# Tracing Nanobody Mutations Against a DUF3343 Protein

The target was a DUF3343 domain-containing protein from Eubacteriales: MRRPELEYLLTFSSFYKAMYARDKLMEQGIHSKQQRVPTQLLRTCGQALLVTGYDLQRIIAVLSENQISTRGIFQAVTSNGTKEYQHI

The starting binder was a 120-residue nanobody (VHH): QVQLVESGGGLVQAGGSLRLSCAASGFTFPIYFMAWYRQAPGKQRELVAAIRDDGETGYADFVKGRFTISRGNAKNTVYLQMNSLSVEDTAVYYCATDPEDEGSPGYMYWGQGTQVTVSS

The two are predicted to dock like this:
């Protein structure tokens, strides 16, 4: 049984862009953790923000209001007791 | 314990230059990114420039090539060379880092800041 989680990885093409996005999310009370993108998710090296416990539409609203583009957004999905990230 | 101490701020005329320094201690400086932020009165703190441990740099759009971030790992110091300053650059400038890789924005360490005032 696949079960989507309230947990997202926001991916970015550069270190600076991830920092900027992290700052804008924090201004709206959305906490995130900056980390390197797992190579299994994207072929290019990059940075990601891990955002847990927030509604996706709220996250997207902050990104849109600040003209922040991502390289892709992934949602955590629990499948057979293991957590994987699915591109959304 | 992490300590960041900014210096080099002051009063400068528009078109002038300043060089800010941030002395760092209490962590393994060469393996962590360093960043400069600024905060003008009545505004939120904003990212100005960042430098990664491998030397990659990034700048806010408003910098427009006027500022250069650099680091001297032998001196545990990060620098911000600011040229062609305008009144809009007036702010308290902070250096920052996150030596705990897993940290959220609330785990970043900040200096106490250095005032930059640009007069017309």
């Amino acid at each position: 049984m696949r079960r989507p989680e309230l947990e997202y990885l926001l991916t970015f093409s550069s270190f600076y862009k991830a920092m900027y996005a992290r700052d804008k999310l924090m201004e709206q009370g959305i906490h995130s953790k900056q980390q390197r993108v797992p190579t299994q998710l994207l072929r290019t090296c990059g940075q990601a923000l891990l955002v847990t416990g927030y509604d996706l539409q709220r996250i997207i609203a902050v990104l849109s209001e600040n003209q922040i583009s991502t390289r892709g957004i992934f949602q955590a999905v629990t499948s057979n007791g293991t957590k994987e990230y699915q591109h959304i | 314990q992490v300590q960041l101490v900014e210096s080099g701020g002051g009063l400068v005329q528009a078109g002038g230059s300043l060089r800010l320094s941030c002395a760092a201690s209490g962590f393994t400086f060469p393996i962590y990114f360093m960043a400069w932020y600024r905060q003008a009165p009545g505004k939120q703190r904003e990212l100005v420039a960042a430098i990664r441990d491998d030397g990659e740099t990034g700048y806010a759009d408003f910098v427009k090539g006027r500022f250069t971030i650099s680091r001297g790992n032998a001196k545990n110091t990060v620098y911000l060379q600011m040229n062609s300053l305008s009144v809009e650059d007036t702010a308290v400038y902070y250096c920052a880092t996150d030596p705990e890789d897993e940290g959220s924005p609330g785990y970043m360490y900040w200096g106490q800041g250095t005032q930059v005032t640009v007069s017309s």

The site combined helical target residues, including Phe15, Tyr16, Met19, Arg22 and Asp23, with a loop and strand running from His31 to Arg36, plus Gln47. All structures and binding effects described here were computed, and none should be taken as an experimental finding.

Initially, the binder's Phe33, Leu47, Ala50 and Arg52 covered the hydrophobic patch formed by target Phe15, Tyr16 and Met19. Binder Tyr37 hydrogen-bonded to target Asp23, and binder Asp98 formed a salt bridge with target Arg22. All mutations were in the binder, and numbering is sequential along each chain rather than by an antibody scheme.

## 1. p.Ile51Leu and p.Gly58Ala

Together, p.Ile51Leu and p.Gly58Ala in CDR2 seemed to enhance predicted affinity. Position 51 only grazed target Phe15 before and after, whereas the new methyl group let Ala58 rest against target Phe15 and Tyr16. The pose shifted, bringing binder Tyr32 onto target Gln34 and Gln35 and binder Arg52 onto target Gln47, while binder Ala60 lost its backbone hydrogen bond to target Tyr16. This mutant could not separate the two mutations, and both entered the working design.

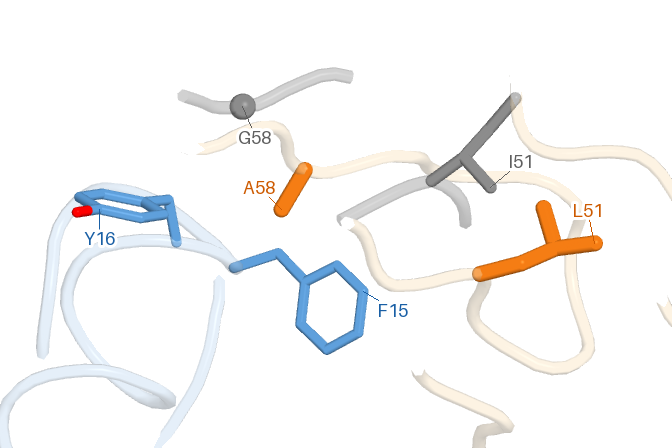
p.Gly58Ala and p.Ile51Leu are shown with old side chains gray, new ones orange, and target Phe15 and Tyr16 blue. Each close-up shows one of several predicted models, with close polar atoms joined by dashes; the text counts only contacts that most of the models share.

## 2. p.Tyr32Ile

Predicted affinity for the p.Tyr32Ile mutant went down sharply. The CDR1 tyrosine had lain along target Gln34, Gln35 and Arg36, hydrogen-bonding to the target's Arg36 backbone and Gln47. Isoleucine, shorter and lacking both ring and hydroxyl, merely brushed target Lys33 and Gln34. Tyrosine was retained.

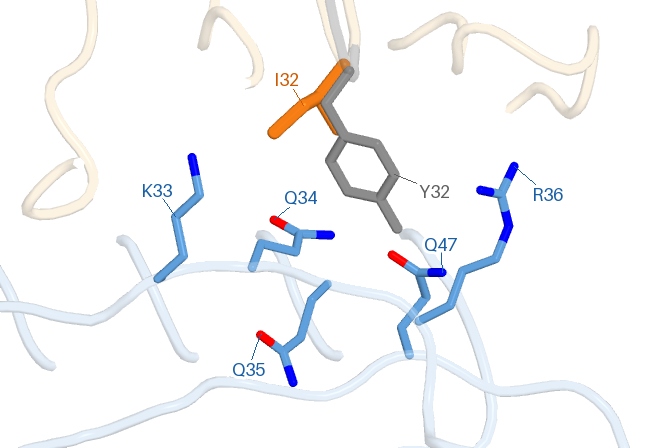
p.Tyr32Ile is shown with target Lys33 through Arg36 and Gln47.

## 3. p.Tyr59Phe

Given p.Tyr59Phe, the mutant was expected to roughly equal the working design in binding. Either ring at this CDR2 position hardly reached target Tyr16, so the hydroxyl probably contributed little. The mutation was not kept.

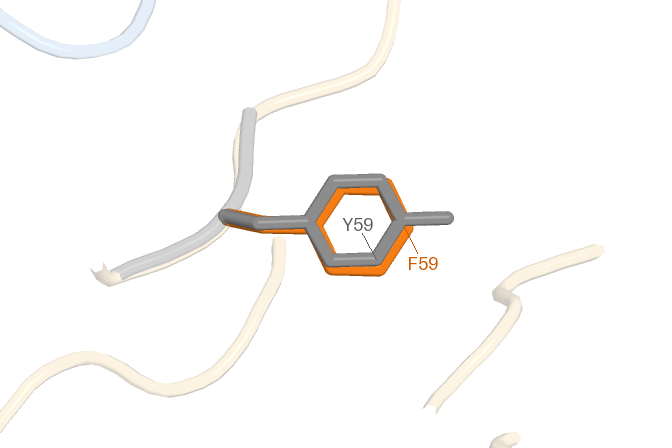
p.Tyr59Phe is shown, with no target residue close enough to draw.

## 4. p.Ala50Phe

For predicted binding, p.Ala50Phe was very harmful. The small CDR2 alanine had sat against target Phe15, and the mutant could not be placed reliably on the target. There was probably no room for a ring, and alanine stayed.

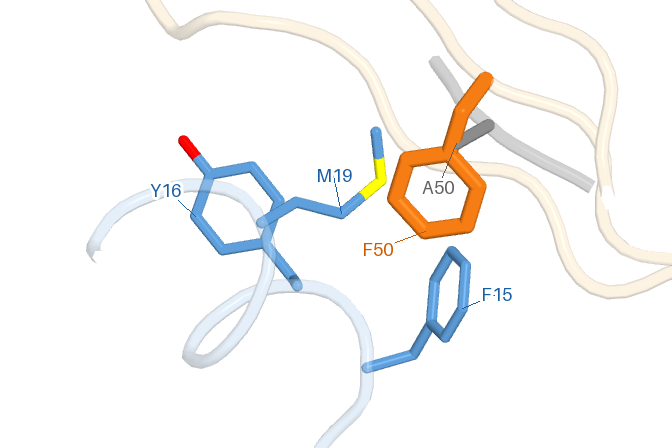
p.Ala50Phe is shown with target Phe15, Tyr16 and Met19.

## 5. p.Asp53Ser and p.Tyr107Arg

Combining p.Asp53Ser and p.Tyr107Arg seemed to diminish modelled affinity greatly. In CDR2, the salt bridge from Asp53 to target Arg36 became a hydrogen bond from neutral serine. In CDR3, Tyr107 had leaned on target His31, whereas arginine found no lasting partner. Either loss could have mattered, and both mutations were dropped.

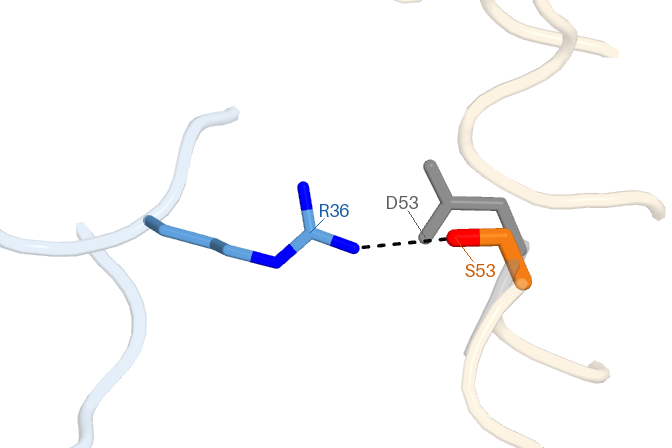
p.Asp53Ser is shown with target Arg36.

## 6. p.Tyr32Thr and p.Tyr107Asn

Predicted affinity for the mutant carrying p.Tyr32Thr and p.Tyr107Asn fell steeply, and no dependable pose emerged. Small polar side chains presumably could not replace rings that had covered the target's Gln34 to Arg36 strand and His31. The blame could not be divided, and neither mutation was kept.

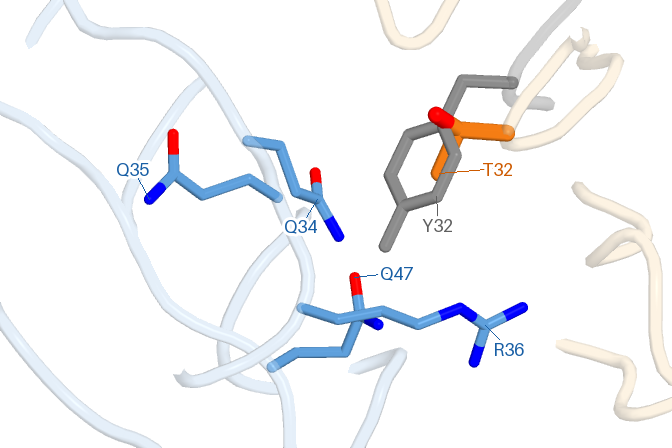
p.Tyr32Thr is shown with target Gln34, Gln35, Arg36 and Gln47.

## 7. p.Arg52Ser

Given p.Arg52Ser, the mutant was expected to fall short of the working design in binding. Serine removed a positive CDR2 charge near target Arg36 and still met target Phe15, but no longer reached target Gln47. Arginine's reach apparently outweighed any repulsion, and it stayed.

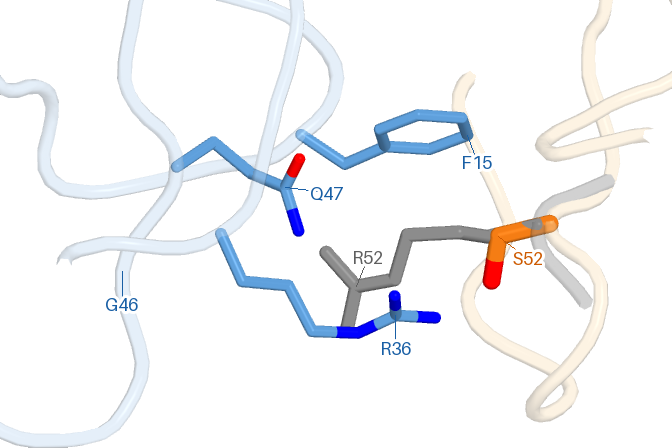
p.Arg52Ser is shown with target Phe15, Arg36, Gly46 and Gln47.

## 8. p.Glu100Lys

For predicted binding, p.Glu100Lys was beneficial. The CDR3 glutamate had only skimmed target Lys33, and lysine made no persistent contact, so the contacts did not explain the gain. The mutation joined the working design.

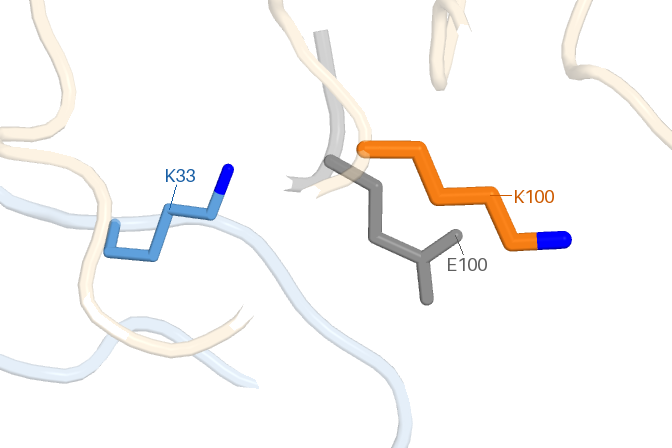
p.Glu100Lys is shown with target Lys33.

## 9. p.Ala58Met

The p.Ala58Met mutation seemed to diminish computed affinity severely. Methionine still lay against target Phe15 and Tyr16, but binder Phe33 lost its contact with the former and binder Leu47 with the latter. The longer side chain may have crowded out its neighbours, and it was rejected.

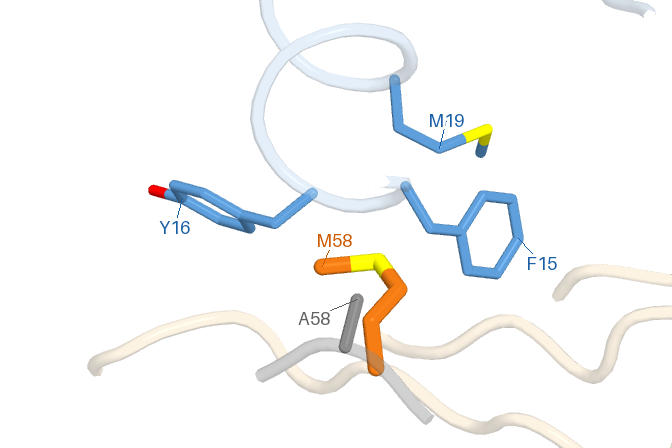
p.Ala58Met is shown with target Phe15, Tyr16 and Met19.

## 10. p.Ala58Gly

Predicted affinity for the p.Ala58Gly mutant went far down. Glycine scarcely reached target Phe15 and Tyr16, and binder Tyr107 came away from target His31. Because binder Leu51 remained, this reversion isolated the value of the methyl group at position 58. Alanine was retained.

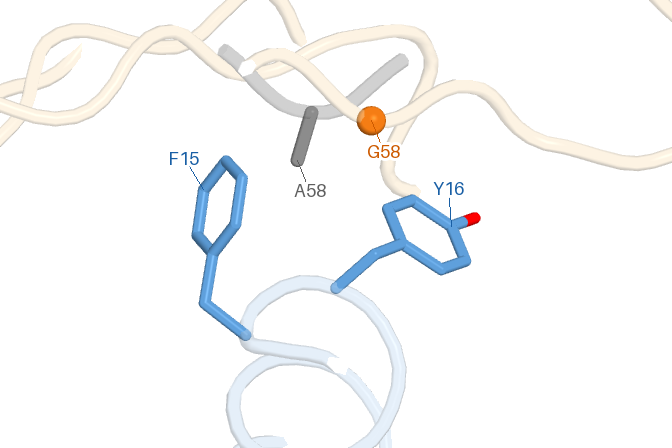
p.Ala58Gly is shown with target Phe15 and Tyr16.

## 11. p.Met108Glu

Given p.Met108Glu, the mutant was expected to bind far less well than the working design. The CDR3 methionine had rested on target Arg22. Glutamate offered a complementary charge, yet the pose became uncertain, suggesting that nonpolar packing along the arginine mattered more. Methionine stayed.

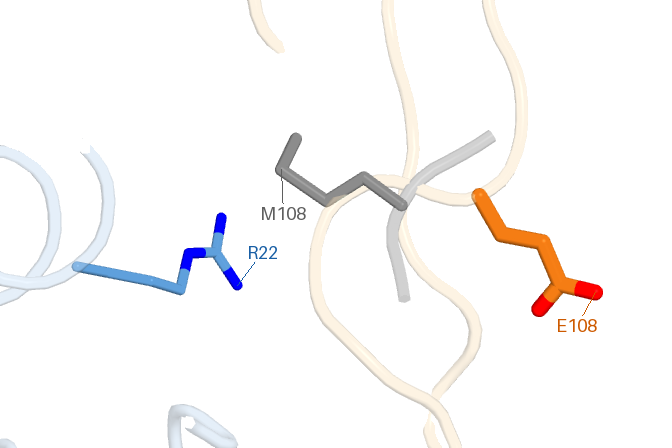
p.Met108Glu is shown with target Arg22.

## 12. p.Tyr59Arg

For predicted binding, p.Tyr59Arg was essentially inconsequential. Arginine, like tyrosine, only grazed target Tyr16, and binder Pro99 lost a backbone hydrogen bond to target Lys33 at no evident cost. Position 59 again looked peripheral, and the working design was unchanged.

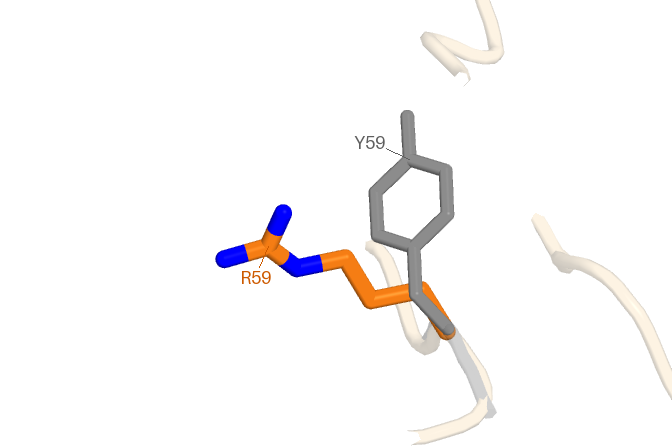
p.Tyr59Arg is shown, with no target residue near enough to appear.

## 13. p.Phe33Leu and p.Ser104Pro

Together, p.Phe33Leu and p.Ser104Pro seemed to diminish predicted affinity greatly. Leucine preserved the CDR1 contacts with target Phe15 and Met19, but proline removed a CDR3 hydrogen bond to target Lys33. Binder Gly106 and Tyr107 also lost hold of target Arg22 and His31, respectively. Proline may have distorted the loop, although leucine could have contributed to the decline. Both were discarded.

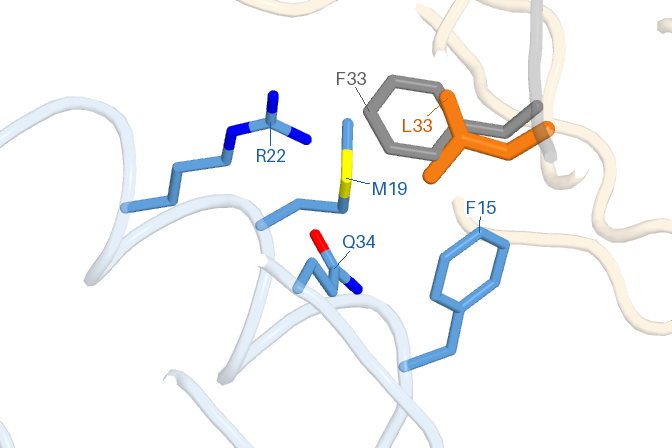
p.Phe33Leu is shown with target Phe15, Met19, Arg22 and Gln34.

## 14. p.Arg52Phe

Predicted affinity for the p.Arg52Phe mutant dropped sharply. The binder adopted a different pose, with position 52 leaving target Phe15 and Gln47 for target Tyr16, Lys17 and Tyr20. A rigid ring apparently could not stand in for the long, flexible, polar arginine, which was retained.

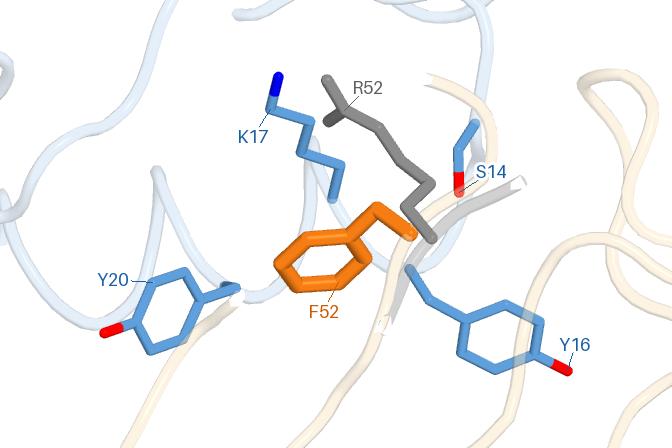
p.Arg52Phe is shown with target Ser14, Tyr16, Lys17 and Tyr20, the old binder laid onto the new pose.

## 15. p.Glu56Leu

Given p.Glu56Leu, the mutant was expected to trail the working design in binding. Both CDR2 side chains lay against target Phe15, and binder Gln44 even gained contact with target Glu27. The contacts left the decline unexplained, and glutamate stayed.

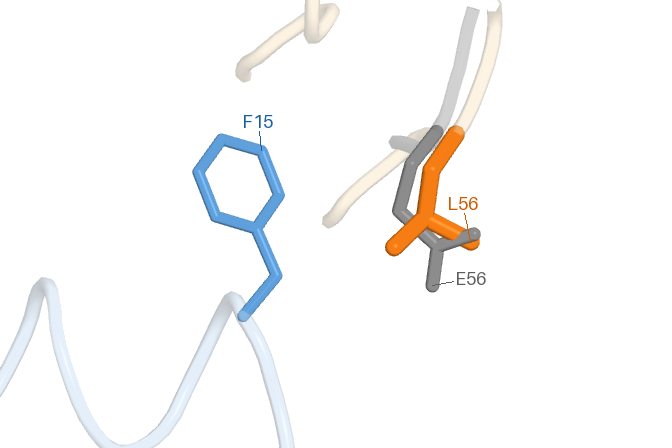
p.Glu56Leu is shown with target Phe15.

## 16. p.Asp54Asn

For modelled binding, p.Asp54Asn was very harmful. The CDR2 salt bridge to target Arg36 vanished, as did contacts from binder Arg52, Gly106 and Tyr107 to target Gln47, Arg22 and His31, respectively. Asparagine nearly matches aspartate in shape, which pointed to charge as the important feature. Aspartate was kept.

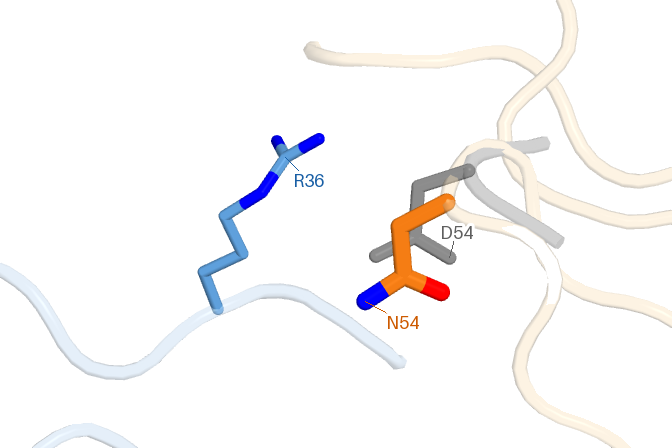
p.Asp54Asn is shown with target Arg36.

## 17. p.Leu51Phe

The p.Leu51Phe mutation seemed to diminish predicted affinity drastically, leaving no trustworthy pose. Leucine had hardly met target Phe15, so direct contact offered little explanation. The larger ring perhaps disturbed the shape of CDR2, and it was rejected.

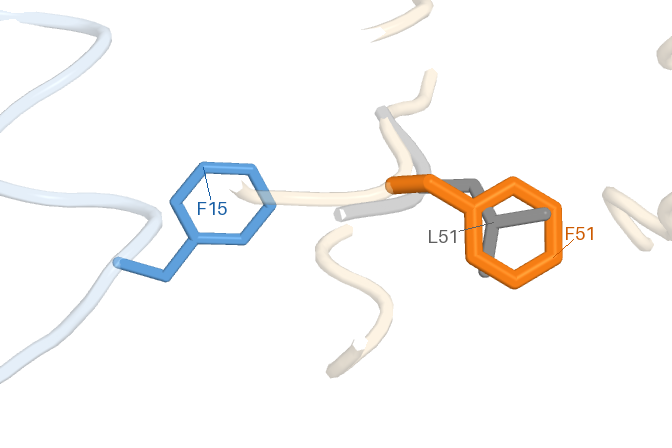
p.Leu51Phe is shown with target Phe15, the mutant laid onto the earlier design's pose.

## 18. p.Asp53Ser

Predicted affinity for the mutant with p.Asp53Ser alone fell steeply. The salt bridge to target Arg36 was lost, and this time serine held no stable contact. Binder Tyr32 also parted from target Gln35, and binder Arg52 from target Gln47. Aspartate thus appeared important even with binder Tyr107 present, and it stayed.

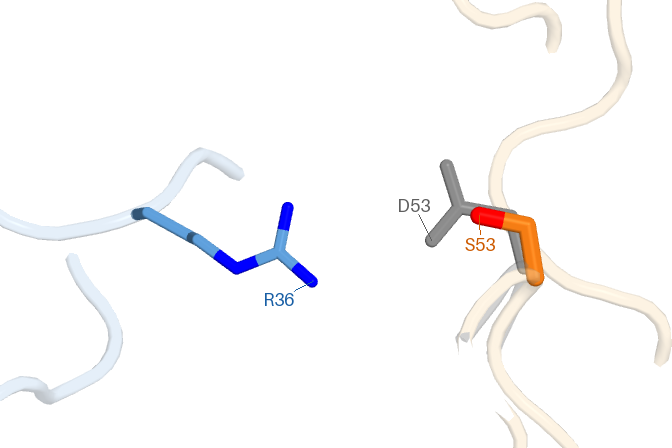
p.Asp53Ser is shown with target Arg36.

## 19. p.Asp98Gln

Given p.Asp98Gln, the mutant was expected to far surpass the working design in binding. The CDR3 aspartate had formed salt bridges with target Arg22 and Lys33. Glutamine instead hydrogen-bonded to target Arg22 and to the backbone of target Gln34, against which it also nestled. Binder Asp101, Glu102 and Ser104 gained backbone hydrogen bonds to target Lys33, while binder Pro99 lost its own. Glutamine is longer and can both donate and accept hydrogen bonds, which plausibly helped the loop settle along the target strand. The mutation was adopted.

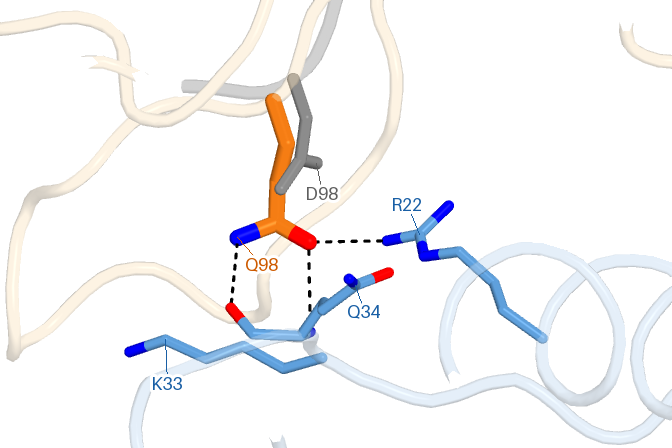
p.Asp98Gln is shown with target Arg22, Lys33 and Gln34.

## The resulting design

The best design carried p.Ile51Leu, p.Gly58Ala, p.Asp98Gln and p.Glu100Lys. It was predicted to bind far better than the starting nanobody, with a confidently modelled interface.

Its sequence was: QVQLVESGGGLVQAGGSLRLSCAASGFTFPIYFMAWYRQAPGKQRELVAALRDDGETAYADFVKGRFTISRGNAKNTVYLQMNSLSVEDTAVYYCATQPKDEGSPGYMYWGQGTQVTVSS

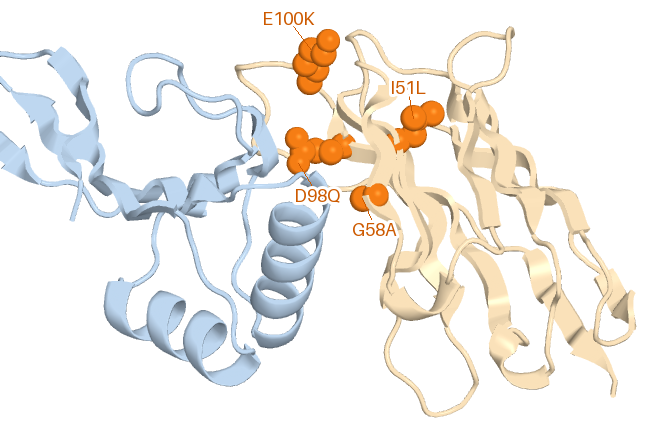
The final complex is shown with the target pale blue, the binder pale orange, and side chains that differ from the start as orange spheres.

## What this target wanted from a binder

Over target Phe15, Tyr16 and Met19, the predictions favored a close hydrophobic fit, with alanines at binder positions 50 and 58 alongside Phe33 and Leu47. Around the target's Gln34 to Arg36 strand and Gln47, they favored tyrosine at binder position 32, a long arginine at 52, and negative charges at 53 and 54 facing target Arg36.

In CDR3, they favored glutamine at 98 to link target Arg22 and Gln34, and nonpolar methionine at 108. Binder Tyr107 covered target His31, though it was never mutated alone. The preferences for binder Glu56 and Lys100 went unexplained, and position 59 tolerated both replacements tried.

The changes to avoid in the binder, according to the predictions, were added bulk at 50, 51 or 58, glycine at 58, replacement of Tyr32 or Arg52, and loss of the CDR2 acids. Charge pairing depended on position: acids suited target Arg36, but near target Arg22, neutral side chains at 98 and 108 were predicted to bind better.